# Mutating a minibinder against an archaeal HicB antitoxin

The target was a type II toxin-antitoxin system HicB family antitoxin from Archaea, possibly a single domain of it.

Target sequence: MDVISLPIIISREGKWYVASCPALDIATQGATEEEVKENMKDLIKEYLEDPDTPKPDLEKIETTVATVTIKIKDYYGKATSVASA

Starting binder sequence: MLTEEEIKEILEEAAELLREASERKGDSELSPGMYRHLIYKLKVKLGLSEETVREIISSPSNWRDWSKLFIVLKKVEKVKRKQ

Here is the predicted structure of the unmutated complex.
């Protein structure tokens, strides 16, 4: 296998972009969407190059993005940016 | 085999080494989202006490160091699973 695509999740909060890669359970940040993608790609490479990290069978990991609806008054105190888009 | 204190020491030592290797100064602020990812890993994935988590996250570091620390955390998780 020469190339792999890994799903990542990017969230924006103020001036920050934060990316996570669920398959590897790692995260990073950047000032723009392009930058955080580049930072995540670099982090993934570093993760895979490290001989001591667990290397999951990436073909067996299926990533899906979903939403759930919850009542938040008892848990979060006040409404937050749940799925704000 | 690894105790909570041993995990804390491993992570603190790794964070120190990452800071010494970092070429980026002044670009240090860790975003709220990164804090949430880090706290989740420490409290939920590793099962560390709130006091230990607070000690770990109050060490100053830049975001590049914390990003690489997630790699260290994955190695610690692997060892902890073997018990």
């Amino acid at each position: 296998m020469d190339v792999i695509s890994l799903p990542i999740i990017i969230s924006r909060e103020g001036k920050w972009y934060v990316a996570s890669c669920p398959a590897l359970d790692i995260a990073t940040q950047g000032a723009t969407e392009e930058e955080v993608k580049e930072n995540m790609k670099d982090l993934i490479k570093e993760y895979l190059e490290d001989p001591d990290t667990p290397k999951p069978d990436l073909e067996k990991i299926e990533t899906t993005v979903a939403t759930v609806t919850i009542k938040i008054k008892d848990y979060y105190g006040k409404a937050t940016s749940v799925a704000s888009a | 085999m690894l105790t909570e204190e041993e995990i804390k020491e491993i992570l603190e030592e790794a964070a120190e080494l990452l800071r010494e290797a970092s070429e980026r100064k002044g670009d240090s602020e860790l975003s709220p989202g990164m804090y949430r990812h880090l706290i989740y890993k420490l409290k939920v994935k590793l099962g560390l006490s709130e006091e230990t988590v607070r000690e770990i996250i109050s060490s100053p570091s830049n975001w590049r160091d914390w990003s690489k620390l997630f790699i260290v955390l994955k190695k610690v998780e692997k060892v902890k699973r073997k018990q």

All structures and binding effects described here were predicted by a model, and none was measured experimentally.

## Binder helices 2 and 4

Round 1 applied P32S+K68Y+E77G to the starting binder, the initial reference, and predicted binding was much weaker. Binder P32 had grazed target E13 and W16, K68 had rested against target E46, and E77 had sat near the like charge of target D25. The variant gave no reliable pose, so its contacts could not be read. Losing proline at the start of helix 2 or putting flexible glycine in helix 4 may have outweighed any relief of repulsion.

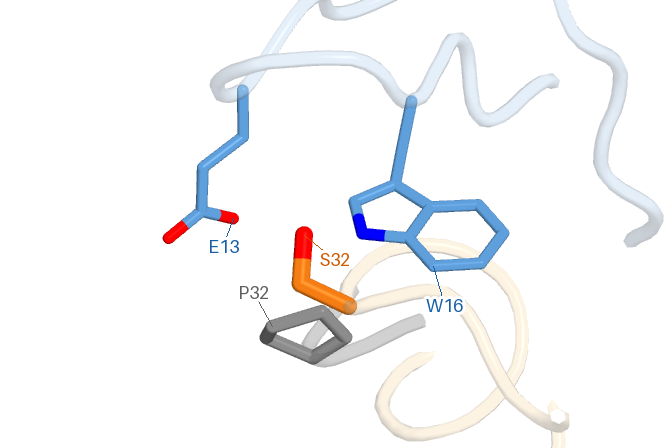
P32S near target E13 and W16, with the variant overlaid on the earlier pose, the old side chain gray, the new one orange and target residues blue. Here and below, any dashes link polar atoms that lie close in one sampled model; only those that persist from model to model count as bonds in the text.

In round 2, L30V+P60L+K74R was predicted to improve binding and became the reference. In helix 4, K74 had packed against target D25, Y47 and P54. R74 kept these contacts, reached target L24 and hydrogen-bonded to its backbone, as suits arginine's longer reach and extra donors. Loop position 30 still only brushed target Q29, and position 60 stayed off the target. The gain could not be assigned to one mutation.

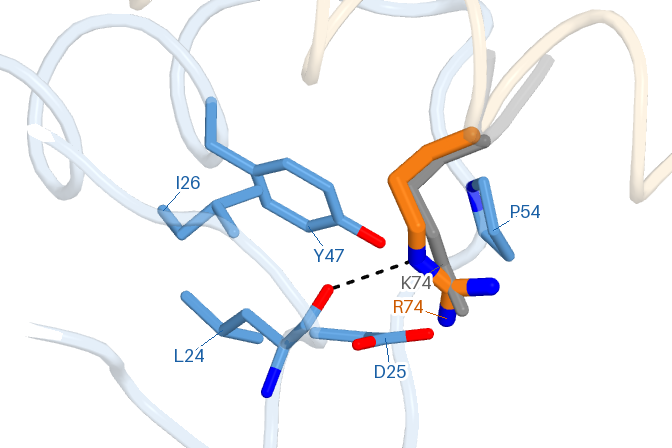
K74R among target L24, D25, I26, Y47 and P54.

Round 3 introduced M34L+Y35R+S61P, which was superior by the score and was carried forward. In helix 2, L34 retained methionine's packing on target strand residues A27, T28 and Q29 but no longer reached V18. Positions 35 and 61 made no lasting target contact before or after. The contacts did not explain the gain, though leucine and a loop proline might have reduced flexibility.

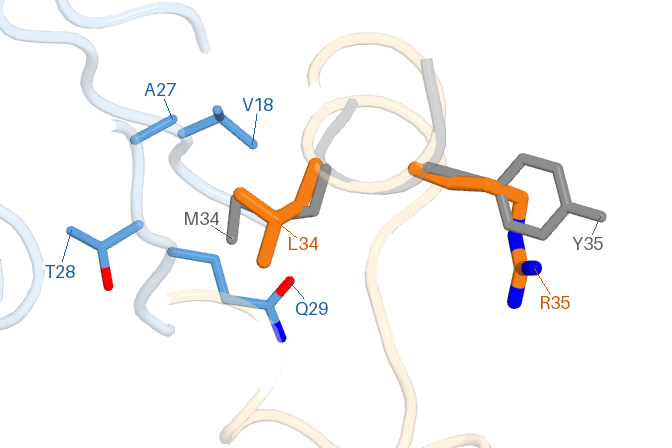
M34L and Y35R, shown with target V18, A27, T28 and Q29.

G33Y+L34S+R74W, in round 4, was predicted to destabilize the complex severely. Binder G33 had lain just within reach of target E13 and V18, L34 had covered the strand, and R74 had hydrogen-bonded to target Y47 and the L24 backbone. No dependable pose emerged. Serine offers little packing surface and tryptophan cannot reproduce arginine's bonding, so either could have contributed, as could the bulk added at 33.

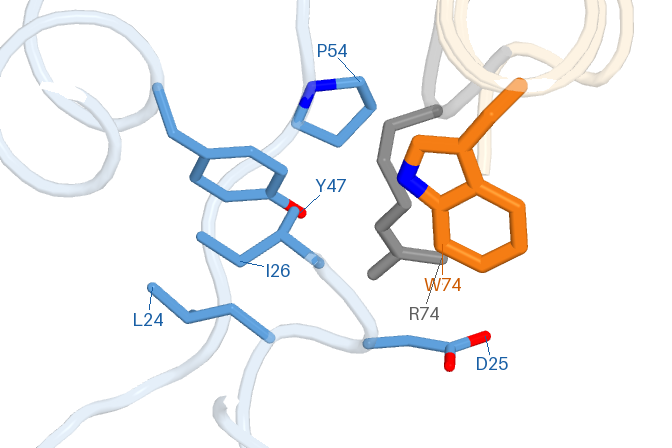
R74W beside target L24, D25, I26, Y47 and P54.

## The charged contacts

Round 5 tested K41A+R64P, and predicted binding was essentially unchanged, so the reference stayed. K41 in helix 2 had packed on target D25, formed a salt bridge with it and hydrogen-bonded to its backbone. A41 did none of this, and position 64 was off the target in both designs. The K41 contacts therefore seemed dispensable, perhaps because binder K45 also paired with D25.

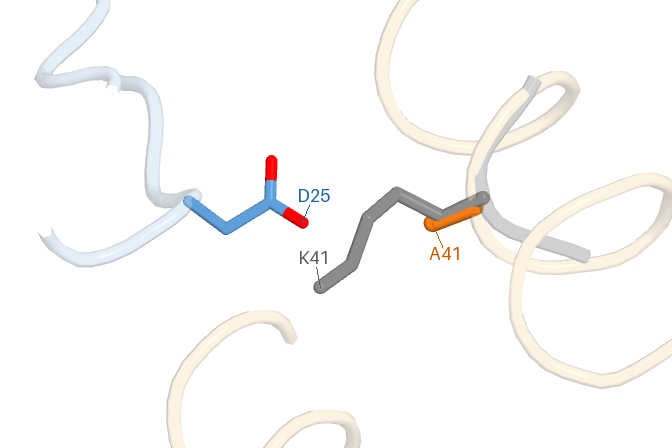
K41A next to target D25.

The round 6 pair, K68R+K78A, was predicted to be neutral and was not kept. Where K68 had only packed on target E46, R68 formed a salt bridge with it and also touched target L43. A78 kept the contact with target P54 but lost the hydrogen bond that K78 had made to the target D52 backbone. Either both changes mattered little or they offset each other.

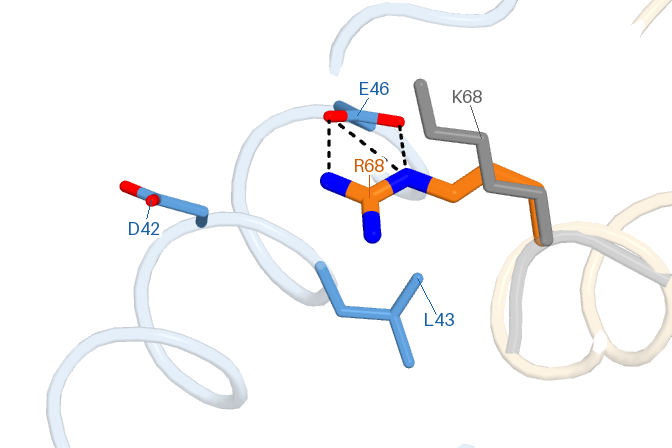
K68R with target D42, L43 and E46.

For E29R+R36L+F70L in round 7, predicted binding was weaker. In the loop before helix 2, binder R29 kept its backbone hydrogen bond to target Q29 but replaced a salt bridge to target K15 with a like-charge approach. L36 lost the salt bridge to target E13, while L70 packed on target I26 and A27 as phenylalanine had. The two broken charge pairs were the likeliest cost, despite new target contacts from binder G33 and W63.

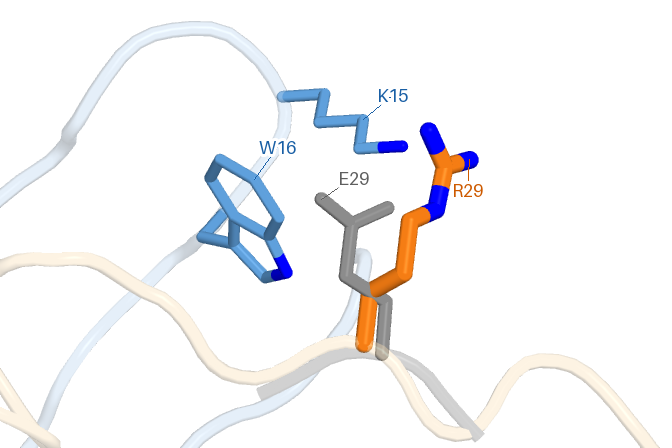
E29R beside target K15 and W16.

## Position 71 and the loop before helix 2

Round 8 combined I71A+K78R and was predicted to impair binding greatly. I71 in helix 4 had packed against target helix residues L43, E46 and Y47, whereas A71 merely grazed target T53. R78 reproduced the lysine's contacts, but binder R74 and K75 lost some packing. This pointed to position 71, where alanine was probably too small to cover the largely nonpolar patch.

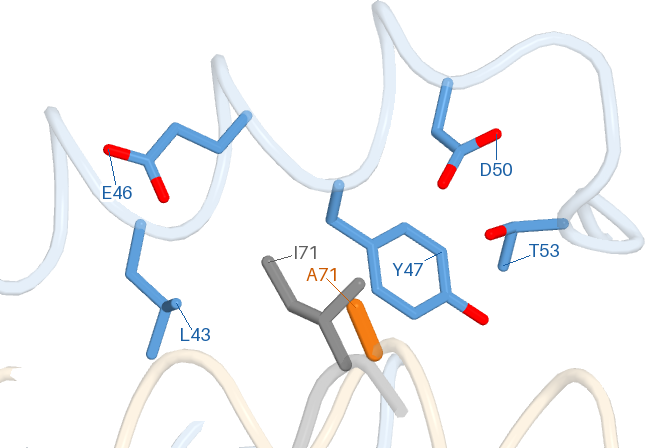
I71A facing target L43, E46, Y47, D50 and T53.

E29R+L34Y+I71L followed in round 9 and was far inferior by the score. The model could not place this binder with confidence. The mutations reversed the charge facing target K15, put a large ring against target A27, T28 and Q29, and reshaped the side chain on target L43 and Y47. Their costs could not be separated, so leucine at 71 remained an open question.

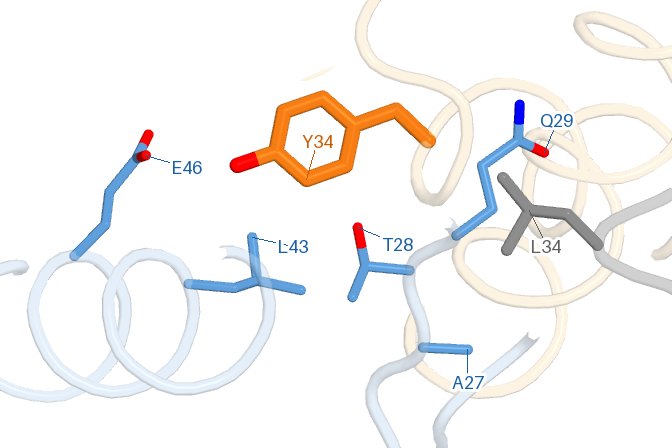
L34Y overlaid on the earlier pose, with target A27, T28, Q29, L43 and E46.

In round 10, E29K+S31Y was predicted to be strongly deleterious. Binder E29 had paired with target K15, while S31 had packed on target W16 and hydrogen-bonded to target Q29 through both backbone and side chain. With no trustworthy pose for the variant, charge repulsion at 29 and crowding at 31 were plausible causes only.

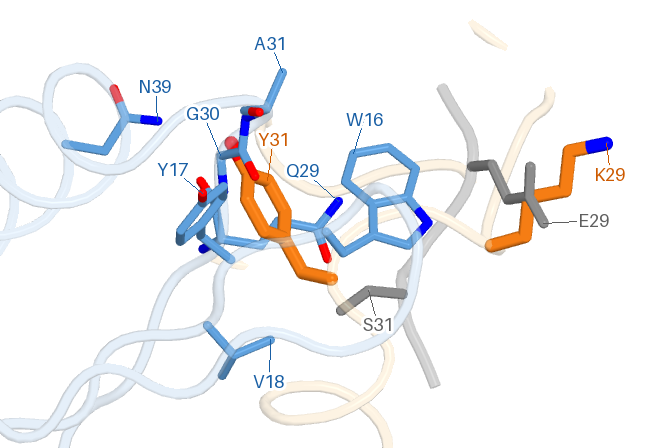
S31Y and E29K overlaid on the earlier pose, near target W16, Y17, V18, Q29 and N39.

## Contacts with the target's strands and acidic loop

Round 11 made G33Y+K75H, which was predicted to destabilize the complex. Y33 packed on target V18, which glycine had hardly reached. In helix 4, K75 had lain along target loop residues D50, D52 and T53, with a salt bridge to D50. H75 made only a hydrogen bond to the D52 backbone, and binder K41 lost its packing on target D25. A shorter, mostly uncharged histidine probably suited this acidic loop less well, although Y33 may have shared the cost.

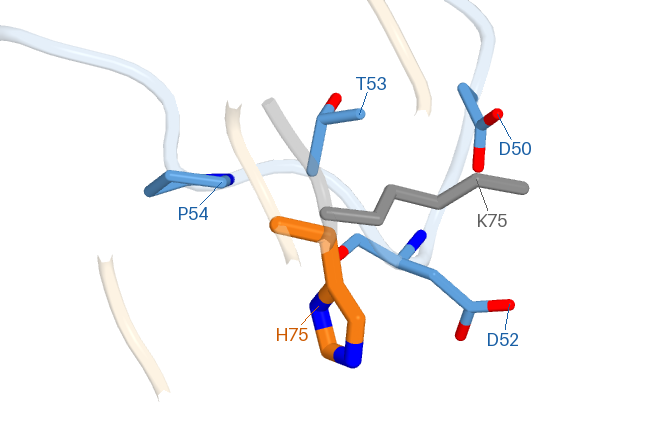
K75H against target D50, D52, T53 and P54.

With K41N+S67L in round 12, predicted binding was much weaker. S67 in helix 4 had hydrogen-bonded to target T28 and the A27 backbone and packed on target T28 and L43. L67, lacking a hydroxyl, kept only the T28 packing. N41 lost contact with target D25, and binder R74 shifted its hydrogen bond from the target L24 backbone to that of D25. Because losing K41 had been tolerated in round 5, S67L was the stronger suspect.

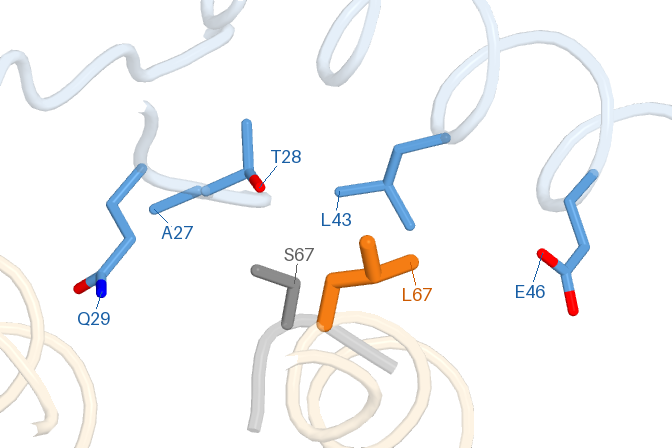
S67L with target A27, T28, Q29, L43 and E46.

Round 13, L34E+R36F+K75M, was predicted to impair binding severely and yielded no credible pose. It put a charge where L34 had packed on the target strand, and removed the positive partners of target E13 and D50. Any of these could have undermined the interface.

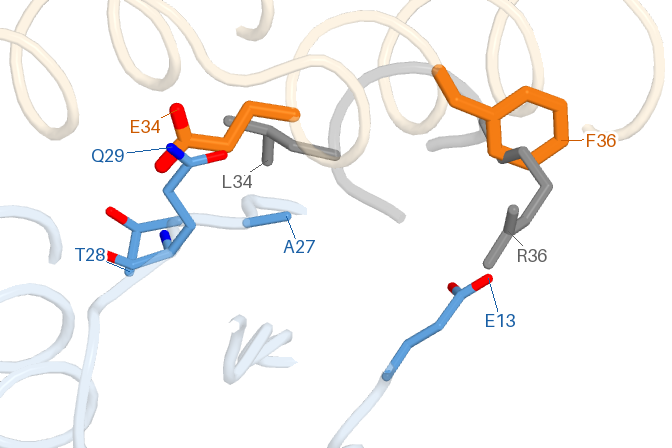
R36F and L34E overlaid on the earlier pose, with target E13, A27, T28 and Q29.

W66V+K78A, in round 14, was predicted to stabilize the complex and became the reference. Position 66 in helix 4 had no persistent target contact as either residue. A78 again kept target P54 and gave up the D52 backbone bond. Binder W63 gained packing on target Q29 and N39, while K41, K68 and R74 each lost a contact. Since K78A had brought no gain alongside K68R, W66V may have helped indirectly by reseating helix 4. The W63 contacts alone were no explanation, having also appeared in round 8.

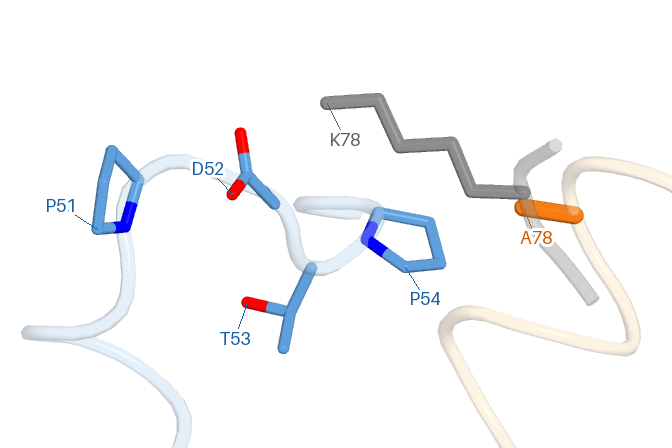
K78A beside target P51, D52, T53 and P54.

## Packing against the target's helix and strands

In round 15, S67Y+K68Y+I71N proved far inferior by the score. Y67 spread over target T28, N39, D42 and L43 and hydrogen-bonded to the N39 and L43 backbones, but lost serine's bond to T28. Y68 gave up a salt bridge to target E46, and polar N71 left target L43 and only skimmed E46 and Y47. Binder K75 also lost packing on target D50 and T53. The tyrosine's broader contact evidently did not make up for these losses.

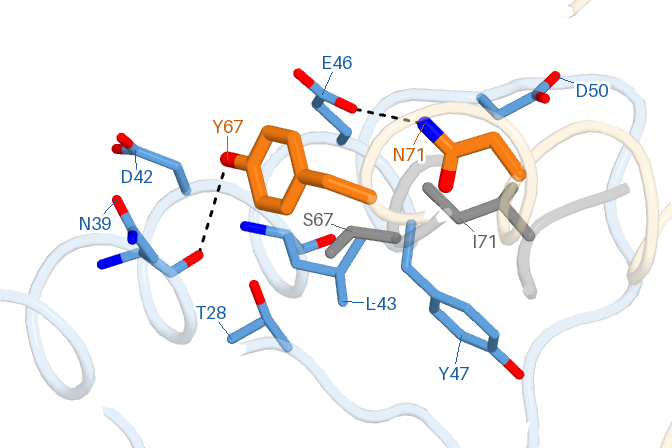
S67Y and I71N with target T28, N39, D42, L43, E46, Y47 and D50.

Round 16 paired G33Y+L34F, and the result was predicted to be highly deleterious. Y33 packed on target S11, E13 and V18 and made a backbone hydrogen bond to E13, while F34 added target V18 to leucine's contacts. However, binder H37 lost its packing on target A27, as did K41 on target D25. The two rings may have propped helix 2 away from the strand.

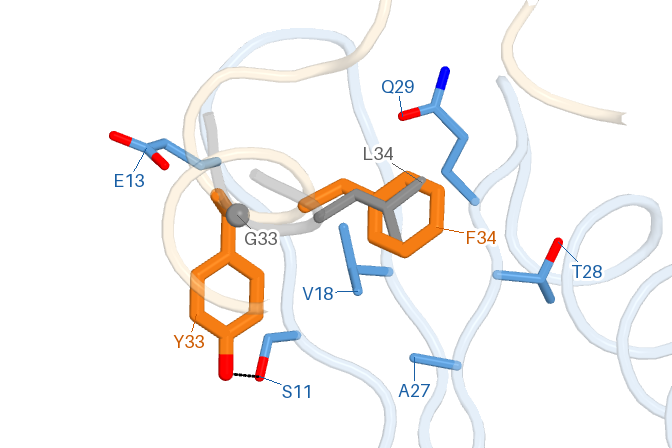
L34F and G33Y over target S11, E13, V18, A27, T28 and Q29.

S31I+K45R+I71V, in round 17, was predicted to impair binding. I31 packed on target W16, V18 and Q29 and kept the backbone bond to Q29, but lost serine's side-chain bond. Nearby, binder E29 lost its salt bridge to target K15, and E29 and P32 left target W16 as binder D27 moved onto it. R45 preserved the salt bridge to target D25, while the shorter V71 held target L43 and Y47 but not E46. The rearranged loop and reduced packing at 71 were both plausible causes.

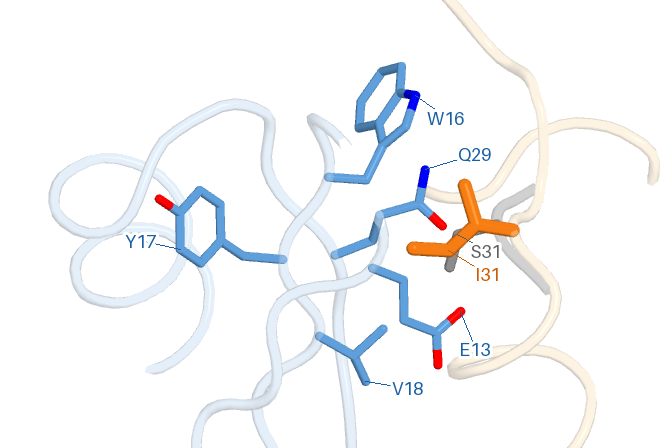
S31I among target E13, W16, Y17, V18 and Q29.

Round 18 tried R35Y+H37K+R74K, which left predicted binding about the same and was not adopted. Position 35 stayed off the target, and K37 packed on target V18 where histidine had packed on A27. K74 lost the hydrogen bond to the target L24 backbone but packed on L24, D25 and Y47. Unless H37K compensated, neither arginine was essential, which cautioned against crediting round 2 to K74R alone.

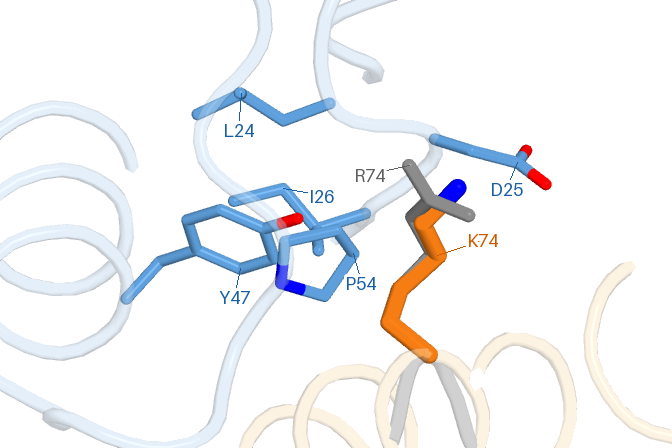
R74K with target L24, D25, I26, Y47 and P54.

## The resulting interface

The best design came from round 14 and carried L30V+M34L+Y35R+P60L+S61P+W66V+K74R+K78A. Its predicted binding was much stronger than that of the starting binder, and its interface was modelled with confidence.

Final binder sequence: MLTEEEIKEILEEAAELLREASERKGDSEVSPGLRRHLIYKLKVKLGLSEETVREIISSLPNWRDVSKLFIVLRKVEAVKRKQ

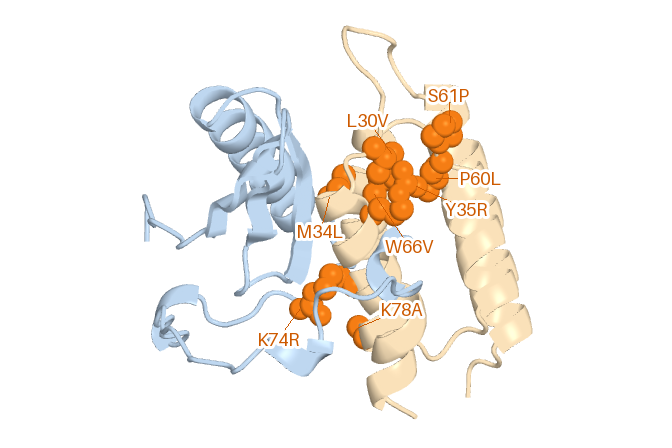
The final complex, with the target pale blue, the binder pale orange and side chains that differ from the start as orange spheres.

No mutation was tested alone, so these preferences were inferred from combinations. At the center, the predictions favored isoleucine at binder position 71 against target L43, E46 and Y47, and a medium-sized aliphatic residue such as leucine at 34 over target A27, T28 and Q29. They favored small serines at 31 and 67, hydrogen-bonded to target Q29 and T28, and glycine at 33. Binder F70 covered target I26 and A27.

Around this center, the predictions favored complementary charges: binder E29 for target K15, R36 for target E13 and K75 for target D50. A long, basic side chain suited position 74 beside target L24 and Y47, while 41 and 78 appeared to tolerate alanine.

The predictions disfavored a positive charge at binder position 29, aromatic rings at 33 and 34, bulk in place of either serine, and small or polar residues at 34 and 71. Larger side chains that touched more of the target often came with lost hydrogen bonds or displaced neighbors, and with weaker predicted binding.